Scientist: The target is a DUF6916 domain-containing protein from Shewanella, possibly just one domain of it.

Target sequence: MKLYTINNLIALLGEHITLTDSQGSRLQLVIHSVEQGVQRVPEWEAFALYLLGQENIRVPQGSYLFEHPALGAETLFISPKSQLEYEIVFNRRVD

Starting nanobody: QVQLVESGGGLVQAGGSLRLSCVVSGSYFDSFVMGWYRQAPGKQRELVAAITSDGTTNYVDSVKGRFTISKDNAKKTVYLQMNSLKPEDTADYFCNLKTRRSPYGKVWGQGTQVTVSS

Backbone model:
């Protein structure tokens, strides 16, 4: 989680990230965009990472292992927003 | 600043074809995913076709085999060839590009209307 910063994710836009499910199946998604949320409390950062999926493959909502050399390995919760787009929401304290 | 101008929509009979164009002004070389979205009345805008910088394409099931996304980097243009059109394809069509800066990923043009009559 520490490496999933807005700046790091912006630097990796267009690269592939690997999703692994509980059965060991692997899927590559594209790091598609980052949208910063409305900050109402100075000590909190909220943003969403959007991933582009592959045609003919549907990823159910749930937690999966995500891996990228610059981000390490993290279990993250992903939600489909459309057939091809997926969302990971981050909400954390800063400082 | 990036600007997107869609064109090529119109009224067409079911079974017909249209070719949509999206001309990009500004930082085209920063794009890594271009997409065509559509929005039917009363529905949310949805991604229907995407092309990555390496040329890989992805389509939603409802258009696969009928629509083809392509690009011409020299003309800074993204195309959507729509064949075998159906009334359910009736929508406003928008192109969008994803860049290394996430705020610019929300840049939308005015769209181009496609109406498919039965």
């Amino acid at each position: 989680m520490k490496l999933y910063t807005i700046n790091n994710l912006i630097a990796l836009l267009g690269e592939h990230i690997t999703l692994t499910d509980s059965q060991g199946s692997r899927l590559q998604l594209v790091i598609h965009s980052v949208e910063q949320g409305v900050q109402r409390v100075p000590e909190w950062e909220a943003f969403a990472l959007y991933l582009l999926g592959q045609e003919n493959i549907r990823v159910p909502q749930g937690s999966y292992l995500f891996e990228h050399p610059a981000l390490g390995a993290e279990t993250l919760f992903i939600s489909p927003k459309s057939q091809l787009e997926y969302e990971i929401v981050f909400n954390r304290r800063v400082d | 600043q990036v600007q997107l101008v869609e064109s090529g929509g119109g009224l067409v009979q079911a079974g017909g074809s249209l070719r949509l164009s999206c001309v990009v002004s500004g930082s085209y070389f920063d794009s890594f995913v271009m997409g065509w979205y559509r929005q039917a009345p009363g529905k949310q805008r949805e991604l229907v076709a995407a092309i990555t910088s390496d040329g890989t394409t992805n389509y939603v099931d409802s258009v696969k085999g009928r629509f083809t996304i392509s690009k011409d980097n020299a003309k800074k243009t993204v195309y959507l060839q729509m064949n075998s059109l159906k009334p359910e394809d009736t929508a406003d069509y928008f192109c969008n590009l994803k860049t290394r800066r996430s705020p610019y990923g929300k840049v939308w043009g005015q769209g181009t209307q496609v109406t498919v009559s039965s």

Numbering runs sequentially along each chain, not by an antibody scheme. Where is the site?

Colleague: The binder's CDR1 and CDR3 meet target A11, L13, G14, H32 and E35, while its CDR2 and framework lie against target L52, E55, L84 and their neighbours. All structures and mutation effects here are computed, not measured. Each step is compared with the parent, the best design so far.

Scientist: Would A50M with S102D change binding to the target?

Colleague: Yes, it is predicted to weaken, so the parent stays. Binder A50 in CDR2 rests on target L52, and S102 in CDR3 grazes target I10. The variant has no reliable pose, so crowding by methionine is only a guess.

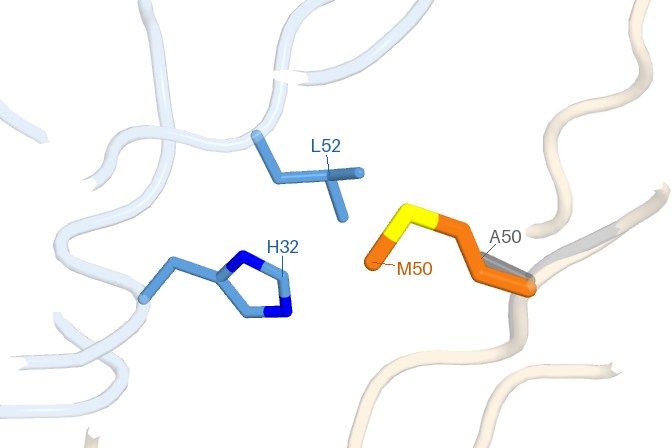
A50M overlaid on the parent's pose near target H32 and L52, with the old side chain gray, the new one orange and target residues blue. Dashes in these pictures mark polar contacts in a single prediction; the text follows the consensus of the predictions, so the two can differ.

Scientist: Would Y59R with S102L bind weaker or stronger?

Colleague: Stronger, by prediction, and this becomes the parent. In CDR2, arginine keeps tyrosine's backbone hydrogen bond to target E55 and adds packing and a salt bridge there. Binder L102 makes no lasting contact, so position 59 seems the likelier cause.

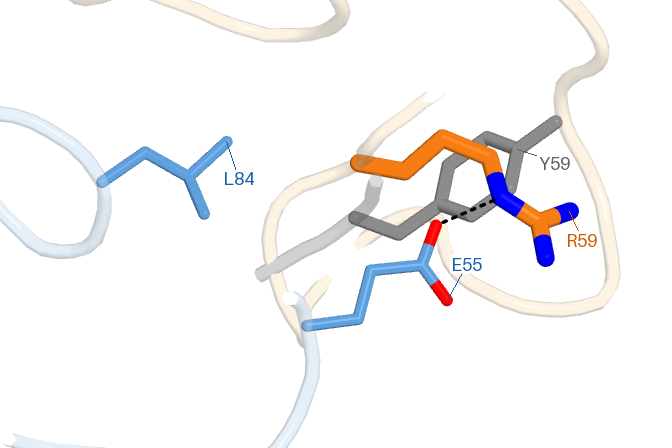
Y59R beside target E55 and L84.

Scientist: How does S31K with P103W compare in affinity?

Colleague: It outperforms the parent in the model, and both mutations carry forward. Neither old residue held a steady contact. Now binder K31 in CDR1 pairs with acidic target E15, and W103 in CDR3 covers hydrophobic target I6, I10 and V34. Either could explain the gain.

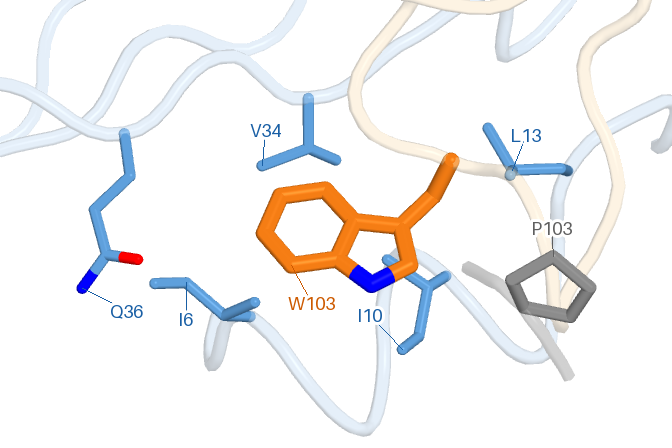
P103W, with the old binder overlaid on the new pose, near target I6, I10 and V34.

Scientist: What is the expected outcome of T52H, N58S and R100K?

Colleague: Probably much diminished binding, with no dependable pose. In the parent, CDR2's T52 touches target V30, its N58 meets target G53 and L84, and CDR3's R100 lies on target A11. No single mutation can be blamed.

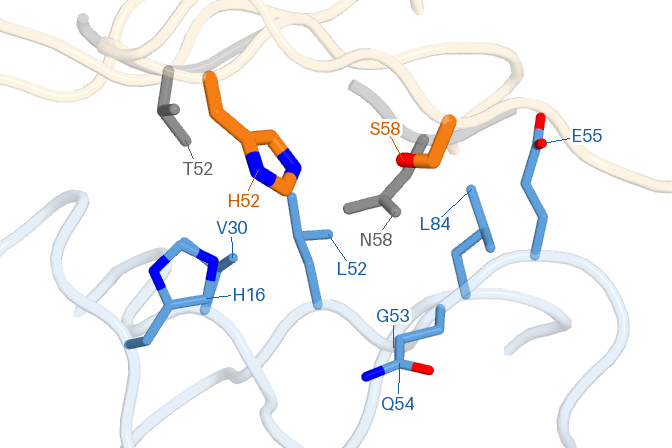
N58S and T52H near target V30, G53 and L84.

Scientist: Would A50L with Y104P make a difference?

Colleague: Yes, predicted binding is far weaker, and the pose is uncertain. Binder A50 only brushes target L52, and Y104 in CDR3 has no stable contact. Position 50 may lack room for a larger residue, or proline may distort CDR3.

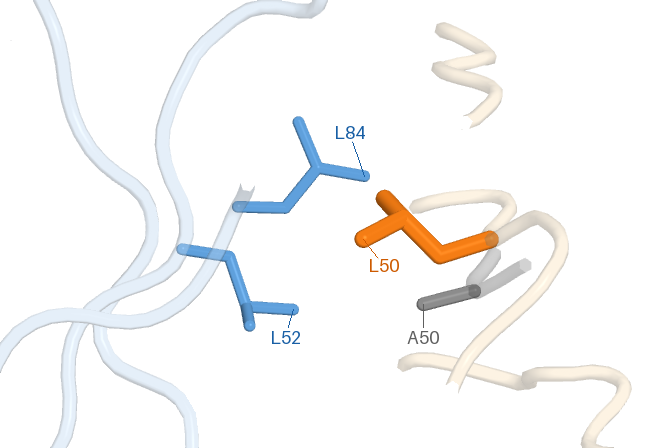
A50L near target L52 and L84.

Scientist: Is D54R with R59F weaker or stronger?

Colleague: Much weaker in the prediction, which settles on no pose. Binder D54 in CDR2 hydrogen-bonds to target H16, and arginine reverses its charge. Phenylalanine, meanwhile, cannot replace binder R59's salt bridge to target E55.

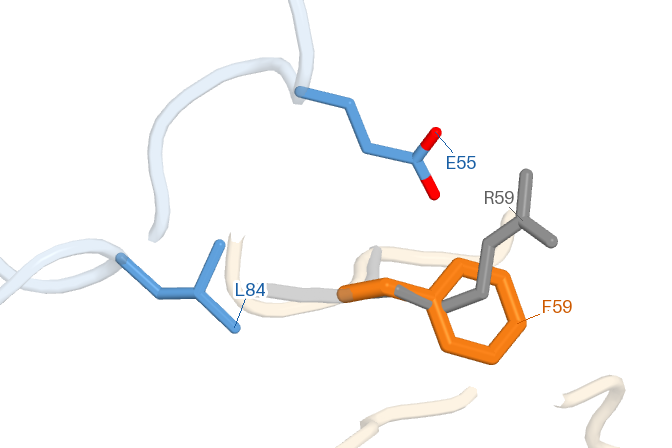
R59F overlaid on the parent's pose near target E55 and L84.

Scientist: How does D54P with R59Y compare?

Colleague: Its predicted affinity falls far short, again without a trustworthy pose. Proline has no side-chain acceptor for target H16, and tyrosine no charge for target E55. The two effects cannot be separated.

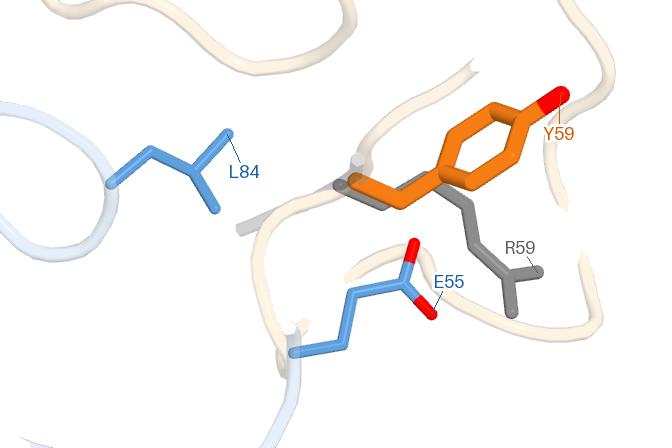
R59Y near target E55 and L84.

Scientist: What should we expect from T52V with Y104R?

Colleague: Probably improved binding, making this the parent. Valine swaps threonine's hydroxyl for a methyl, keeping target V30 and adding target G14, which suggests a nonpolar spot. Binder R104 just reaches target Q36, where tyrosine had no steady contact.

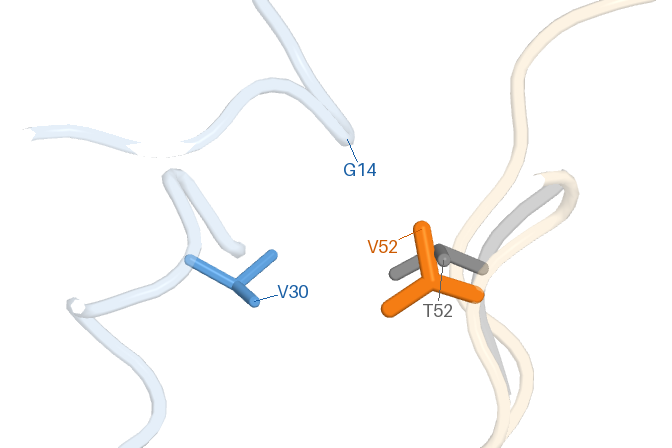
T52V beside target G14 and V30.

Scientist: Would V52T with R59Y alter binding?

Colleague: Yes, it is modelled as far weaker. Threonine loses the packing on target G14 and V30, and tyrosine retains only the backbone hydrogen bond to target E55. Binder D54 also lets go of target H16.

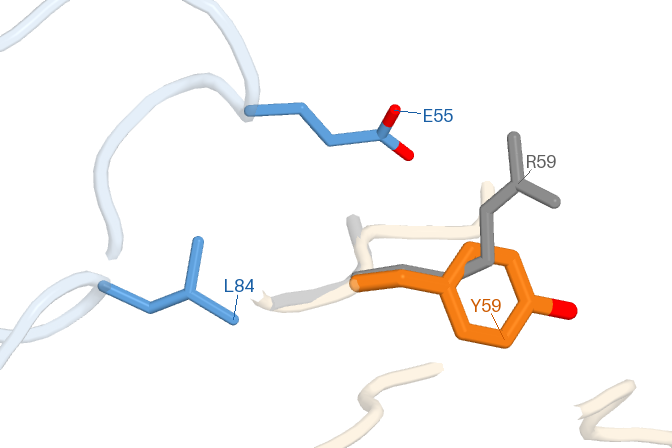
R59Y beside target E55 and L84.

Scientist: Do D54Y, N58Q and K106E together weaken or strengthen binding?

Colleague: They are predicted to weaken it greatly. Binder Q58 adds target Q54 and E55 to its L84 contact, but binder Y54 loses target H16. In CDR3, E106 replaces a salt bridge to target E35 with a like charge, which may repel it.

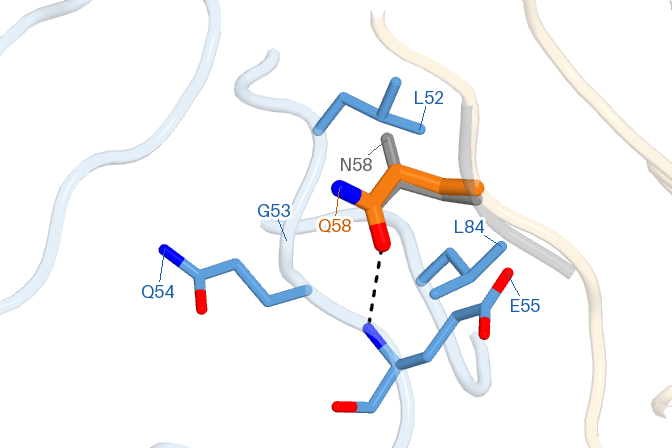
N58Q near target Q54, E55 and L84.

Scientist: How does R100K with W103P compare?

Colleague: It falls short of the parent in computed affinity. Binder residue 100 shifts from target I10 to L13. Proline keeps target I10 but cannot span I6 and V34 as tryptophan does, plausibly leaving that hydrophobic patch exposed.

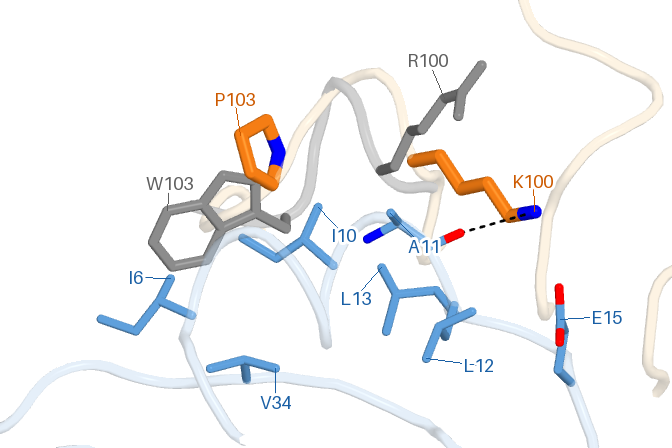
W103P and R100K near target I6, I10, L13 and V34.

Scientist: What is expected of N58Y with R59Y?

Colleague: Probably a large loss of binding. Binder residue 58 leaves target L84 for V30, and residue 59 loses its salt bridge to target E55, although binder K64 forms one. Binder D54 and T56 both release target H16, so the rings may displace CDR2.

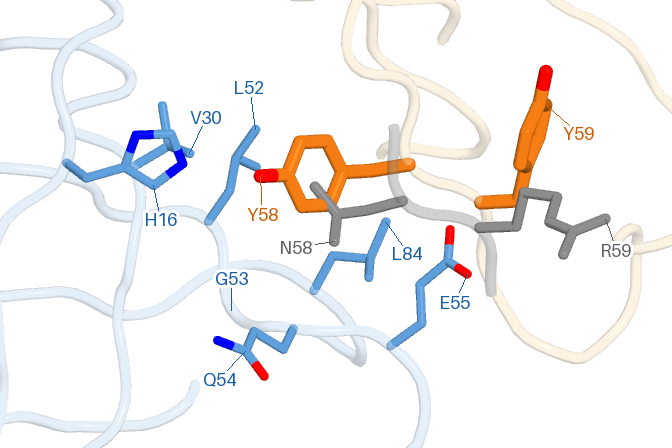
N58Y and R59Y near target H16, V30, E55 and L84.

Scientist: Would K31V with W103Y bind any differently?

Colleague: Yes, more weakly according to the model. Valine gives up the salt bridge to target E15, and tyrosine, though aromatic, does not hold target I6, I10 or V34. New packing by binder F32 apparently fails to compensate.

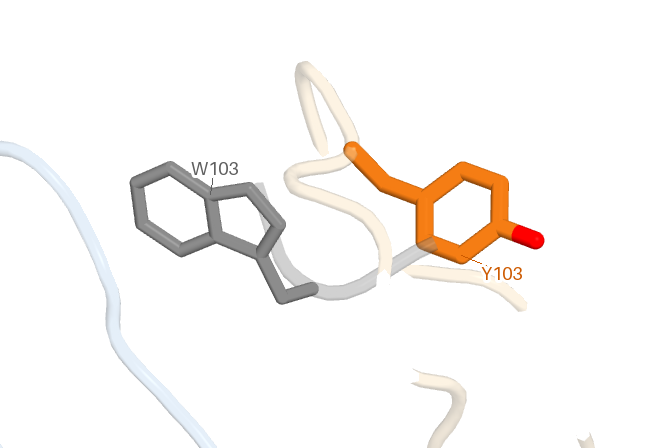
W103Y, with the old binder overlaid on the new pose and no target residue close enough to draw.

Scientist: Weaker or stronger with K31I, V52T and N58G?

Colleague: Far weaker, the prediction says. Isoleucine loses target E15, threonine loses target G14 and only skims V30, and glycine, having no side chain, scarcely meets target L84. Any of these losses could contribute.

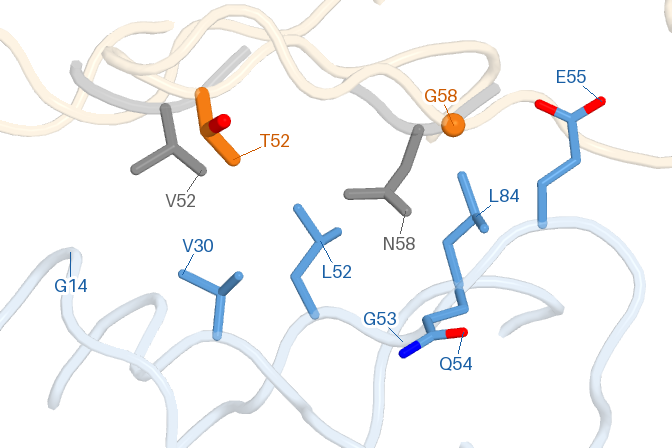
N58G and V52T near target G14, V30 and L84.

Scientist: How does N58L with K98L compare?

Colleague: Its modelled affinity is lower. Binder L58 adds target L52, Q54 and E55, while L98 in CDR3 trades target S33 for H32 and L52. Yet the polar links to target E15 and H16 disappear, so the extra packing may come at their expense.

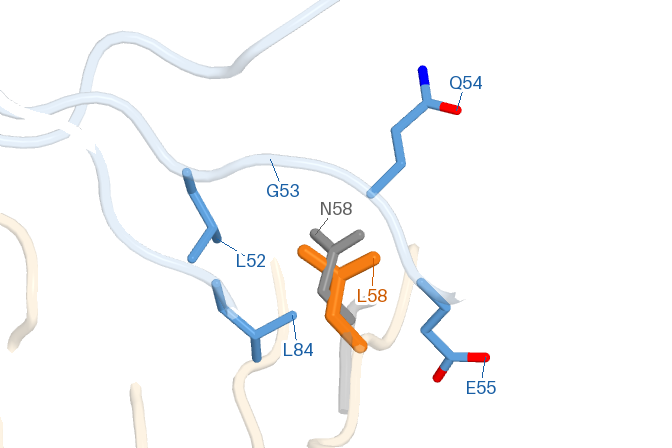
N58L near target L52, Q54, E55 and L84.

Scientist: What is the expected outcome of N58A with R59M?

Colleague: Probably improved binding, and both mutations are kept. Alanine still packs against target L84. Methionine keeps the backbone hydrogen bond to target E55 but not the salt bridge, which therefore looks dispensable. Binder K64 gains packing on target E55, but the contacts do not clearly explain the improvement.

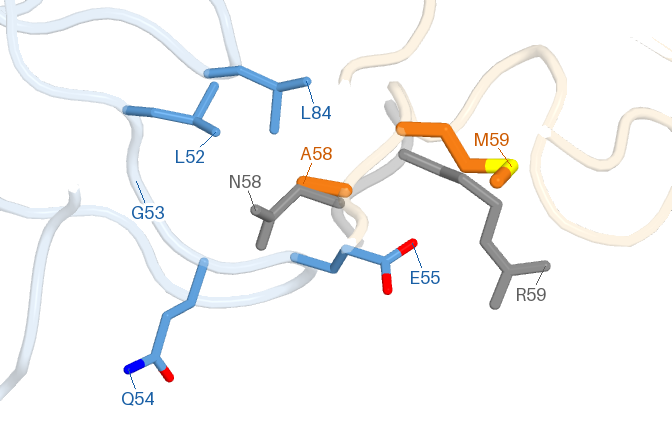
N58A and R59M near target E55 and L84.

Scientist: Would D54I with T56K change binding?

Colleague: Yes, a steep drop is predicted. In CDR2, K56 hydrogen-bonds to target H16 where threonine packed against it, but I54 cannot keep aspartate's bond there. Binder V52 also loses target G14. Lysine's new bond seems an inadequate substitute.

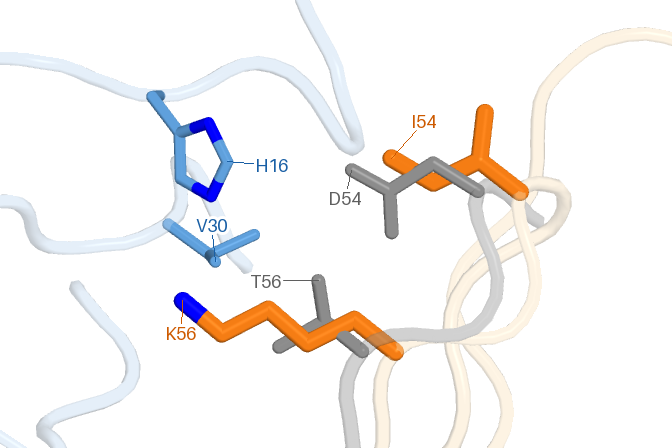
T56K and D54I near target H16 and V30.

Scientist: Is K31G with W103I weaker or stronger?

Colleague: Much weaker, as modelled. Glycine loses lysine's bonds to target E15 and the A11 backbone. Isoleucine holds none of tryptophan's contacts with target I6, I10, V34 and Q36, suggesting that hydrophobicity without a broad ring is insufficient.

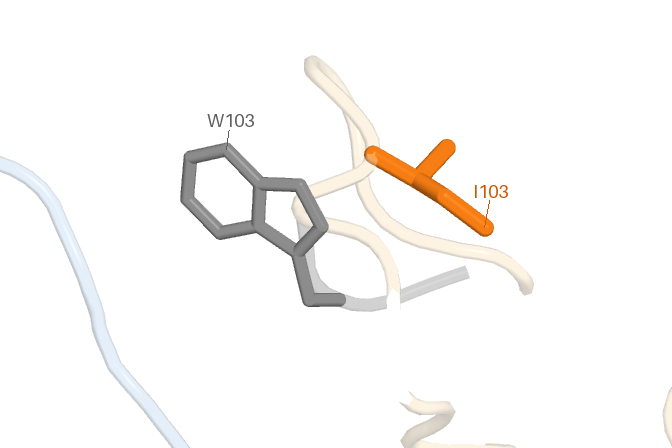
W103I, with the old binder overlaid on the new pose and no target residue near enough to show.

Scientist: How does the variant with M59L, L102S and G105S compare?

Colleague: It outperforms the parent in predicted affinity and replaces it. Leucine loses the backbone hydrogen bond to target E55 and only lightly touches target E55, Q83 and L84. CDR3 positions 102 and 105 have no steady contact before or after, so the contacts leave this gain unexplained.

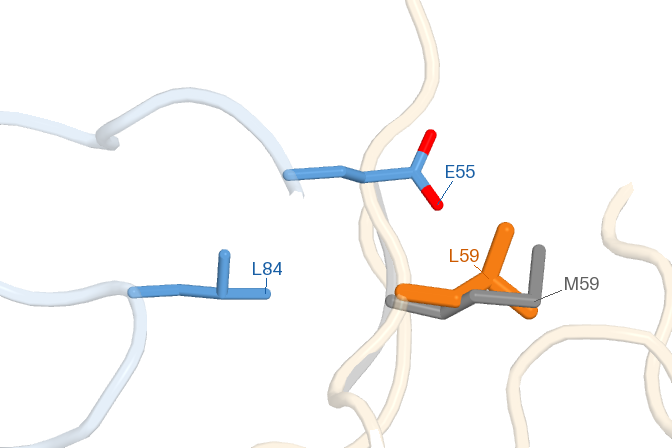
M59L near target E55 and L84.

Scientist: Which design is best overall?

Colleague: That one, predicted to bind far better than the start, with a confidently modelled interface. It carries S31K, T52V, N58A, Y59L, P103W, Y104R and G105S.

Final nanobody: QVQLVESGGGLVQAGGSLRLSCVVSGSYFDKFVMGWYRQAPGKQRELVAAIVSDGTTALVDSVKGRFTISKDNAKKTVYLQMNSLKPEDTADYFCNLKTRRSWRSKVWGQGTQVTVSS

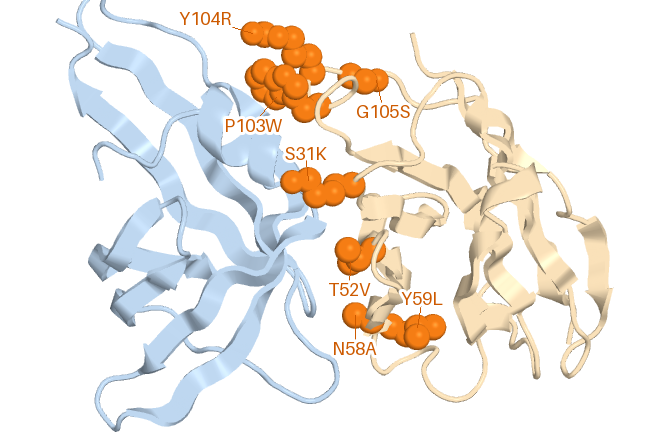
The final complex, with the target pale blue, the binder pale orange and side chains that differ from the start as orange spheres.

Scientist: So what does this target want from a binder?

Colleague: The predictions favor tryptophan at binder 103 over target I6, I10 and V34, lysine at 31 against target E15, valine at 52 on target G14 and V30, and aspartate at 54 with threonine at 56 beside target H16. They favor alanine at binder 50 and 58, against target L52 and L84, and arginine at 100 and 104, by target I10 and Q36.

The binder's framework also contributes, though it is never varied: L47 and V60 pack on target L84, D61 pairs with target R58, and K64 meets target E55.

The predictions argue against bulk at binder 50, aromatic rings at 59, where arginine, methionine and leucine all appear in improved designs, and replacing K31, D54 or W103. Because every step combines mutations, each preference remains an inference.